The target is the putative auto-transporter adhesin head GIN domain-containing protein from Sphingobacteriaceae.

Target sequence: MKNSIKNLFVAALTIVALSSATTSASATENNVSYTALTQVKNITKIAVSGNVKLILIQDEKESIEVFDKYYEHNALVQQQGTELRISSFSKDVLTIIAHVNNISSIEASNTSSVATAGKFNLLDLKVVLRDSASASINANTVNLITTINDGTNLNLEGTTENHVAVLGNEAKLKMDEFASENANISIARTADYARNLSRYEDLKIDLLEKLF

Starting minibinder sequence: DSEIYERLMYLVERAKEEPISRSRLEFLAEDILYMYENADEGYGFDEDEIPDAKAKLKEAYEIVQRLIAAQ

Co-folded model of the target and the binder:
Amino acid sequence: MKNSIKNLFVAALTIVALSSATTSASATENNVSYTALTQVKNITKIAVSGNVKLILIQDEKESIEVFDKYYEHNALVQQQGTELRISSFSKDVLTIIAHVNNISSIEASNTSSVATAGKFNLLDLKVVLRDSASASINANTVNLITTINDGTNLNLEGTTENHVAVLGNEAKLKMDEFASENANISIARTADYARNLSRYEDLKIDLLEKLF
Amino acid sequence: DSEIYERLMYLVERAKEEPISRSRLEFLAEDILYMYENADEGYGFDEDEIPDAKAKLKEAYEIVQRLIAAQ
């Protein structure tokens, strides 16, 4: 029966501490079963895709709580450099709470949702929503860049000095509780398509140079 | 022994058997590329495992790209 041993490694499975001392997260016995990933650090970028509900809390001590002890059959939660990457192939919603300190980028795609709990204080923040993703972000920033494609919904609260927004025609941006000193908001029918293609091409170019 | 590699490859096998949206396939492709690029550090491969793991990651990338193209 090696499944028990693999489950212990799954609890500490995040590649964020890919080196060495895997901290086995003992499953915390509380009202809700979850897996704690405590070896994350220096998260500055977040990318999430699939049927994931991601809740962000600003905290000097970083950690990830995945509310499914057996999520590894359908999902991948990992840190690649300074990027926290979360993906799920499950039809059920996977709830994750991430305690992060100082982030500069949030990207959400597929059916994912991202919400802050409390207010973040950040210098720069970029928010990108694709497919049918949604986000509710409460933050004070100096520079905020938001790019939201058709079919996505962004709710902003808080303040910024400079807001640059690009929206698809059928994207929804709610700013009732949001204040900016300067704003540049534009509608771009093809910006989403071009941005997605460009990002993908950049990754392919880097890989081809490494492969050959 | 790389647990994250095994899960990644498992998801690639699922992607061959189930209809998976383009965006999830693209996200998966990005994970494959990153692991291929960084296979020599941080994933728990022994040094003698790395060439084989990279070869399999390259194959997985090509499979996912074909699935994307078939959308």
């Amino acid at each position: 029966m090696k499944n028990s041993i693999k489950n212990l490694f799954v609890a500490a499975l995040t590649i964020v501490a890919l080196s060495s001392a895997t901290t086995s997260a003992s499953a915390t016995e509380n009202n809700v079963s979850y897996t704690a990933l405590t070896q994350v650090k220096n998260i500055t970028k977040i990318a999430v895709s699939g049927n994931v509900k991601l809740i962000l809390i600003q905290d000097e001590k970083e950690s990830i709580e995945v509310f499914d002890k057996y999520y590894e059959h359908n999902a991948l939660v990992q840190q690649q450099g300074t990027e926290l990457r979360i993906s799920s192939f499950s039809k059920d919603v996977l709830t994750i709470i991430a305690h992060v300190n100082n982030i500069s980028s949030i990207e959400a795609s597929n059916t994912s949702s991202v919400a802050t709990a409390g207010k973040f204080n950040l210098l720069d923040l970029k928010v990108v929503l694709r497919d049918s993703a949604s986000a509710s972000i409460n933050a004070n920033t100096v520079n905020l860049i938001t790019t939201i494609n058709d079919g996505t919904n962004l709710n902003l609260e808080g303040t910024t000095e400079n807001h640059v927004a690009v929206l698809g025609n059928e994207a929804k941006l709610k700013m009732d509780e949001f204040a900016s000193e300067n704003a540049n908001i534009s509608i771009a029918r093809t910006a989403d398509y071009a941005r997605n293609l460009s990002r993908y091409e950049d990754l392919k170019i880097d890989l081809l140079e490494k492969l050959f | 022994d790389s647990e994250i590699y095994e899960r990644l490859m498992y998801l690639v096998e699922r992607a061959k058997e189930e209809p998976i949206s383009r965006s999830r396939l693209e996200f998966l492709a990005e994970d494959i590329l990153y692991m291929y690029e960084n296979a020599d550090e941080g994933y728990g491969f022994d040094e003698d495992e790395i060439p084989d793991a990279k070869a399999k990651l390259k194959e997985a990338y090509e499979i996912v790209q074909r699935l994307i193209a078939a959308q």

All structures and binding effects described here are computed predictions, not experimental measurements.

## Round 1: S23K

Binder S23, in helix 2, hydrogen-bonds to target N110 and D131. In silico, S23K should sharply lower affinity for the target. The variant cannot be placed reliably, probably because lysine is too long to reproduce serine's close-range hydrogen bonds, even with an acidic partner nearby. The starting design remains the current lead.

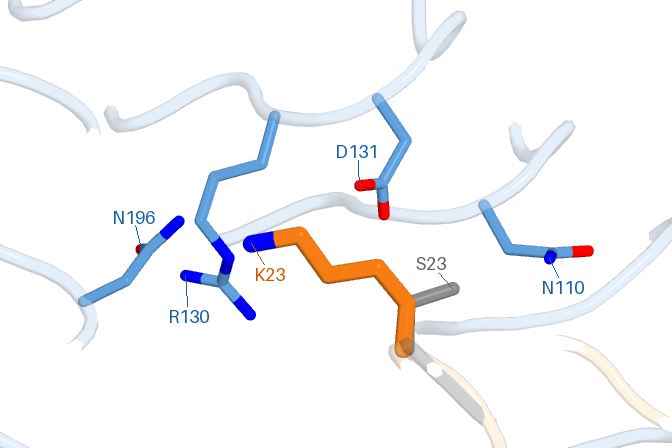
S23K overlaid on the earlier pose, with the old side chain gray, the new one orange, and target N110, R130 and D131 blue. Dashes in these pictures mark polar contacts in a single prediction; a bond that most other predictions lack is treated as absent in the text.

## Round 2: R7M

Binder R7, in helix 1, lies against target E72 and L76. If the binder is given R7M, it will likely bind far worse. No dependable binding geometry emerges. Methionine could cover the leucine but offers the glutamate no positive charge, which suggests that arginine's polar tip matters. R7 stays.

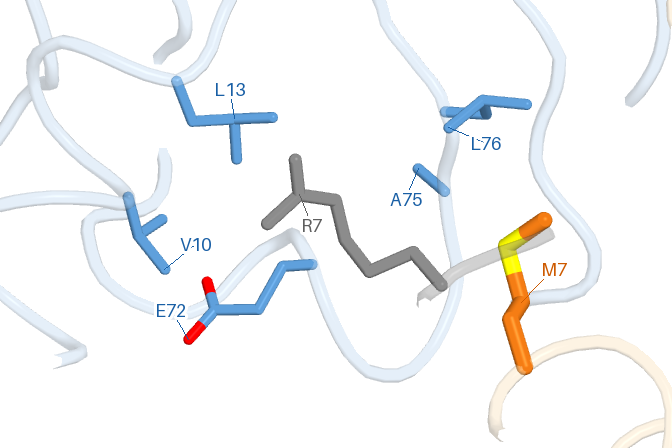
R7M overlaid on the earlier pose, with target E72, A75 and L76.

## Round 3: Y36H

Binder Y36, in helix 2, rests on target L207. Our model suggests that Y36H has little effect on recognition of the target. Histidine touches target L211 instead, so one contact may substitute for the other. Elsewhere, binder E30 loses its salt bridge to target R199. The current lead is unchanged.

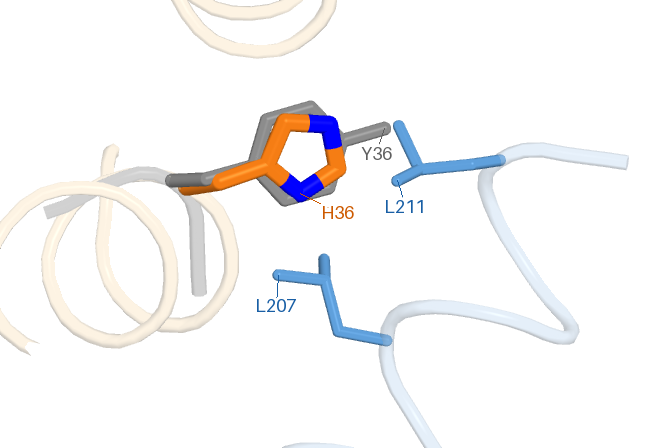
Y36H with target L207 and L211.

## Round 4: R24E

Binder R24, in helix 2, contacts target G50, F89 and N110. In silico, R24E should leave affinity about the same. Glutamate still reaches target F89 and N110, and tolerance of the reversal implies that positive charge is dispensable here. The mutation is not kept.

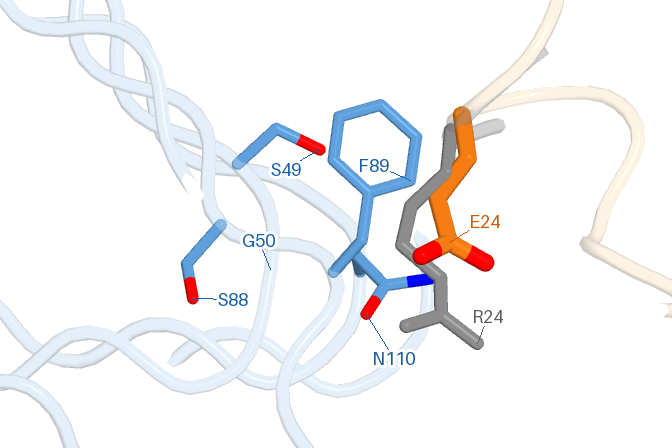
R24E with target G50, F89 and N110.

## Round 5: E6Y

Binder E6, in helix 1, has no persistent target contact. With E6Y, the binder is expected to bind much as before. The pose shifts, but tyrosine also finds no lasting partner, which may be why the added ring brings nothing. The current lead stands.

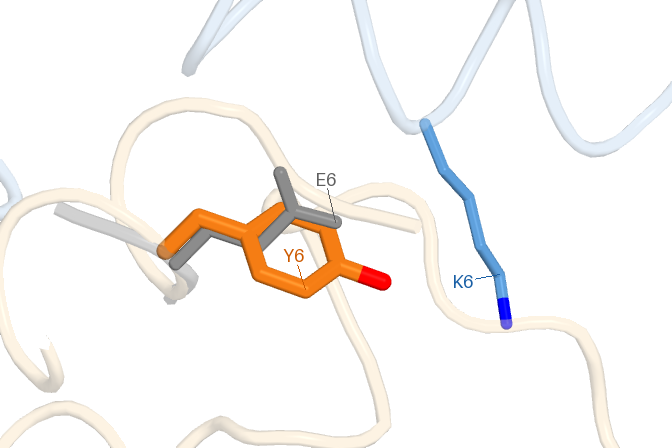
E6Y with target K6.

## Round 6: L11K

Binder L11, in helix 1, sits against target F89. Our model suggests that L11K severely hinders recognition. The binder's placement becomes uncertain. Leucine suits an aromatic neighbor, whereas lysine would probably have to shed water from its charged end to occupy the same space. L11 stays.

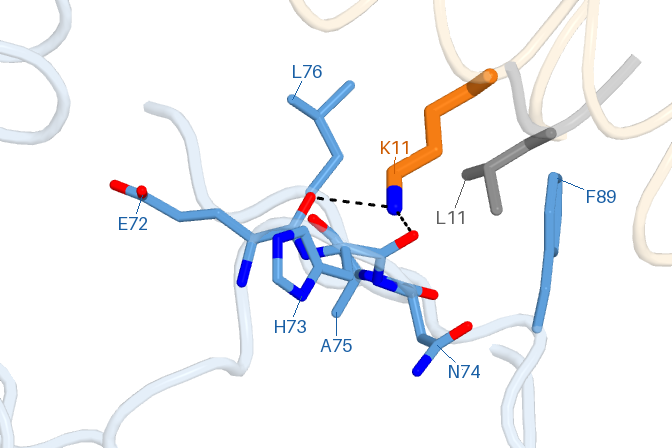
L11K with target N74, L76 and F89.

## Round 7: E26L

Binder E26, in helix 2, touches target Y200. In silico, E26L should not appreciably alter affinity. The pose shifts, leucine makes no stable contact, and binder A29 also leaves target Y200. These contacts therefore seem to contribute little. The mutation is set aside.

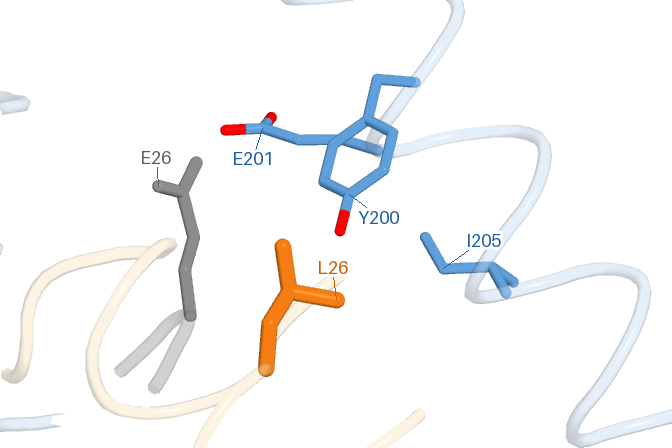
E26L with target Y200, E201 and I205.

## Round 8: K58P

Binder K58, in helix 3, only grazes target L211. Given K58P, the binder is predicted to bind better. Proline settles against that leucine and, in a shifted pose, binder I4 reaches target Q78. Losses include the bonds from binder S23 to target D131 and binder E30 to target R199. Proline often disrupts helices, but its nonpolar ring may suit this leucine-rich surface better than lysine does. The K58P variant becomes the current lead.

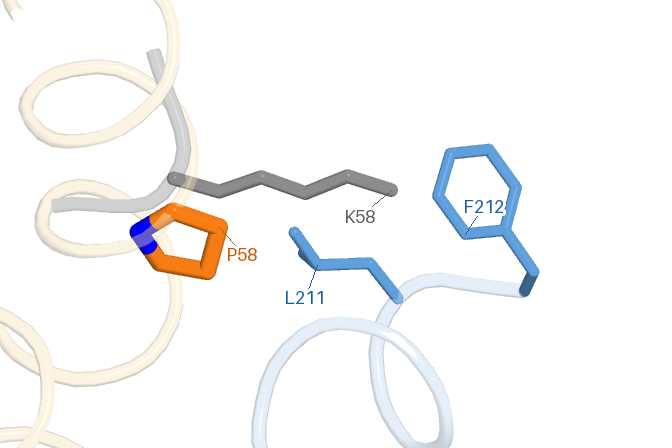
K58P with target L211 and F212.

## Round 9: R24T

Binder R24 now hydrogen-bonds to target N110 while still touching G50 and F89. Our model suggests that R24T leaves recognition essentially unaffected. Threonine retains only target F89, and binder S23 switches its hydrogen bond from target N110 to D131. As with glutamate, keeping the aromatic contact may be enough. The mutation is not adopted.

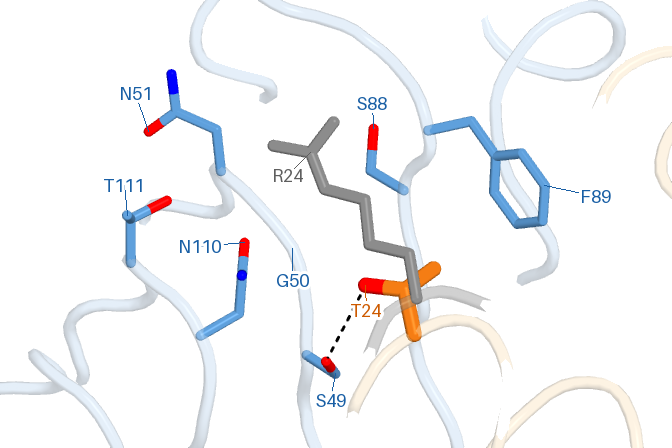
R24T with target G50, F89 and N110.

## Round 10: R7P

In the current lead, binder R7 leans on target Y71 and L76. In silico, R7P should lower affinity. The pose moves, and proline only brushes target E72 and L76. Like methionine, it lacks arginine's charged tip, and its short reach and strain on the helix may also count against it. R7 is retained.

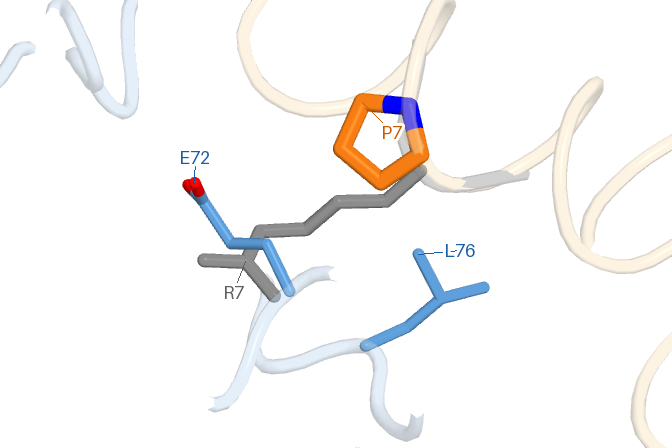
R7P with target E72 and L76, the old binder overlaid on the new pose.

## Round 11: D31Y+Y36R

Both positions lie in binder helix 2. D31 touches target L76, hydrogen-bonds to Q78 and Q80, and forms a salt bridge with R85, while binder Y36 contacts target L207. With D31Y+Y36R, the binder is expected to bind far worse. No reliable complex is predicted. Loss of aspartate's polar network is a plausible cause, but so is placing a charge beside the target leucine, and neither mutation is tested alone. Both are discarded.

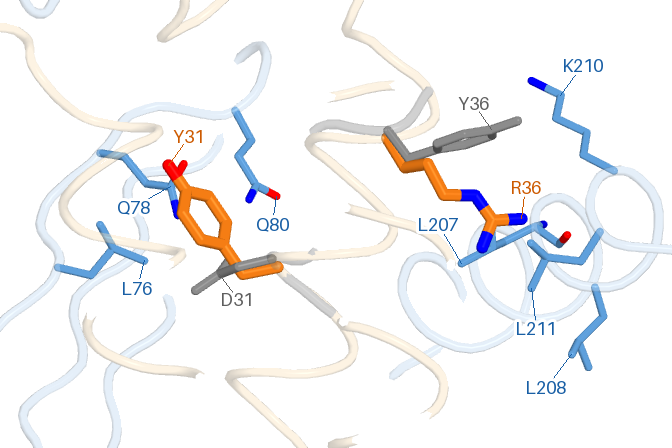
D31Y+Y36R overlaid on the earlier pose, with target Q78, Q80 and L207.

## Round 12: R24M+I32V

Binder R24 contacts target G50, F89 and N110, whereas binder I32, also in helix 2, has no consistent target partner. Our model suggests that R24M+I32V enhances recognition. Methionine gives up the hydrogen bond to target N110 but keeps arginine's neighbors and adds target S49. Valine stays off the interface, and in the shifted pose binder Y43 hydrogen-bonds to target Q78. A flexible nonpolar chain may fit this patch better, or valine may adjust the binder's own packing, so the credit belongs to the pair. Both join K58P in the current lead.

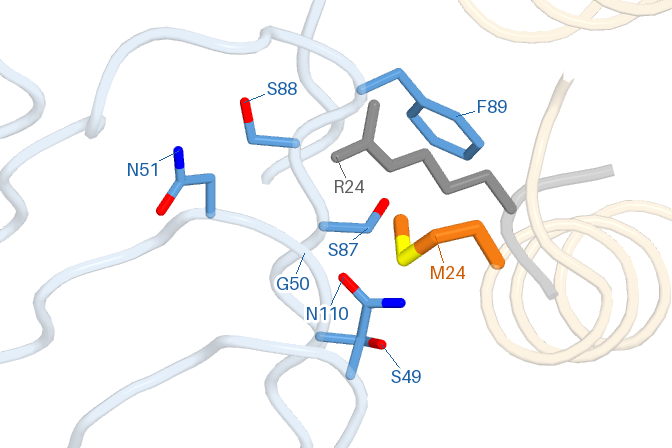
R24M with target S49, G50, F89 and N110.

## Round 13: D52E

Binder D52, in helix 3, makes no regular contact with the target. In silico, D52E should make little difference to affinity. Although the pose shifts, glutamate gains no partner, and preserving the charge away from the interface probably changes little. D52 stays.

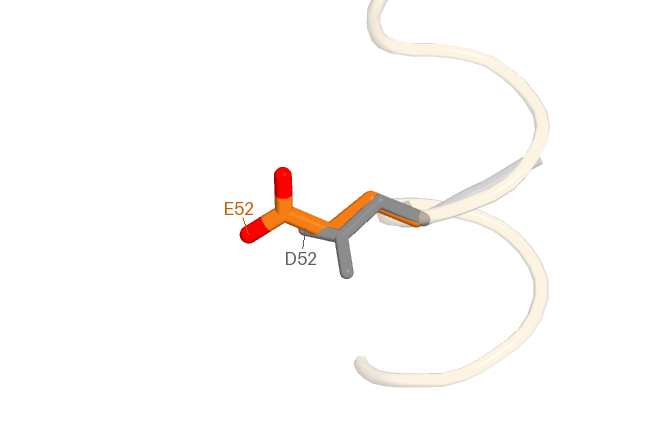
D52E, the old binder overlaid on the new pose, with no target residue close enough to draw.

## Round 14: R7L

Binder R7 now touches target Y71, H73 and L76 and hydrogen-bonds to the backbone of A75. Given R7L, the binder is predicted to bind worse. Leucine keeps target H73 and L76 but cannot make that bond, and the shifted pose also loses the bond from binder Y43 to target Q78. Together with methionine and proline, this suggests that nonpolar contact alone cannot replace arginine here. The mutation is dropped.

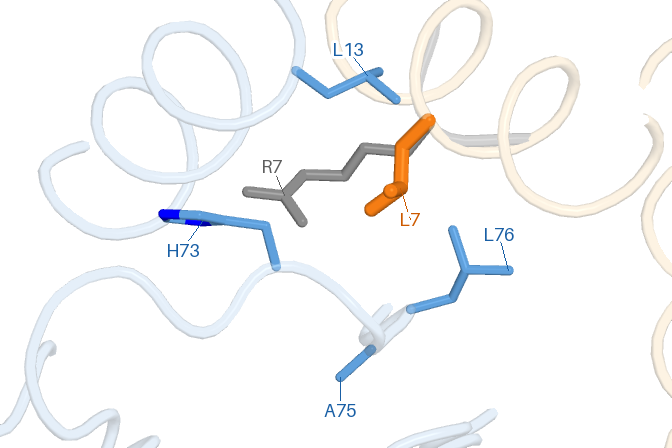
R7L with target H73, A75 and L76, the old binder overlaid on the new pose.

## Round 15: A39P

Binder A39 sits in the loop after helix 2, without a sustained target contact. Our model suggests that A39P improves recognition. Proline makes no lasting contact either, the pose shifts, and binder Y43 loses its bond to target Q78. The contacts do not explain the gain, though a stiffer loop is one possibility. The mutation is kept.

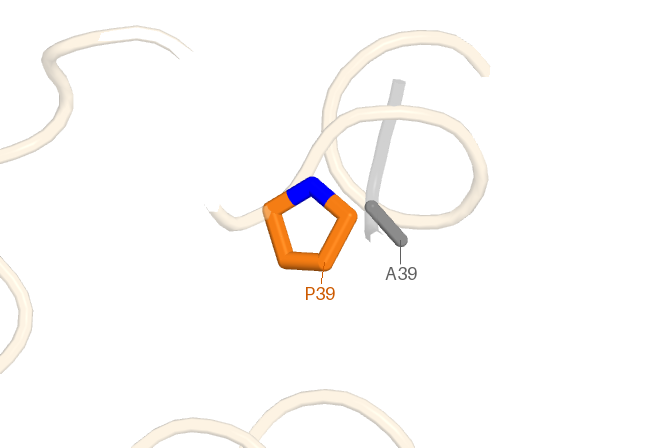
A39P, with no target residue close enough to draw.

## The resulting design

The best design carries R24M+I32V+A39P+K58P. It is predicted to bind far better than the starting design, and its interface is modelled with confidence.

Final sequence: DSEIYERLMYLVERAKEEPISRSMLEFLAEDVLYMYENPDEGYGFDEDEIPDAKAKLPEAYEIVQRLIAAQ

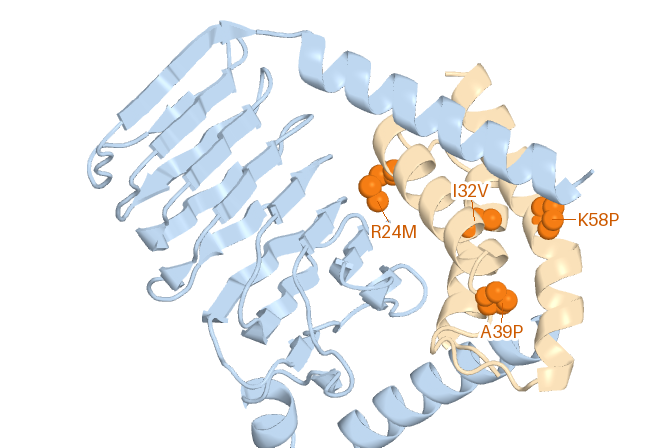
The final complex, with the target pale blue, the binder pale orange and the mutated side chains as orange spheres.

## What this target wants from a binder

In binder helix 1, the predictions favor arginine at position 7, which can both cover target L76 and hydrogen-bond to the nearby backbone, and nonpolar leucine at 11 against target F89. In helix 2, they favor small, polar serine at 23 beside target N110. They also appear to favor aspartate at 31 for target Q78, Q80 and R85, and a ring at 36 near target L207 and L211. Binder F27 lies across the target's strands and binder E30 pairs with target R85, although neither is tested by mutation.

Binder position 24 accepts varied side chains that maintain contact with target F89, with methionine favored in combination with V32. Proline is favored at 58, against the target's leucine-rich helix, and at loop position 39. The predictions argue against lysine at 11 or 23, nonpolar replacements at 7, and the combination D31Y+Y36R.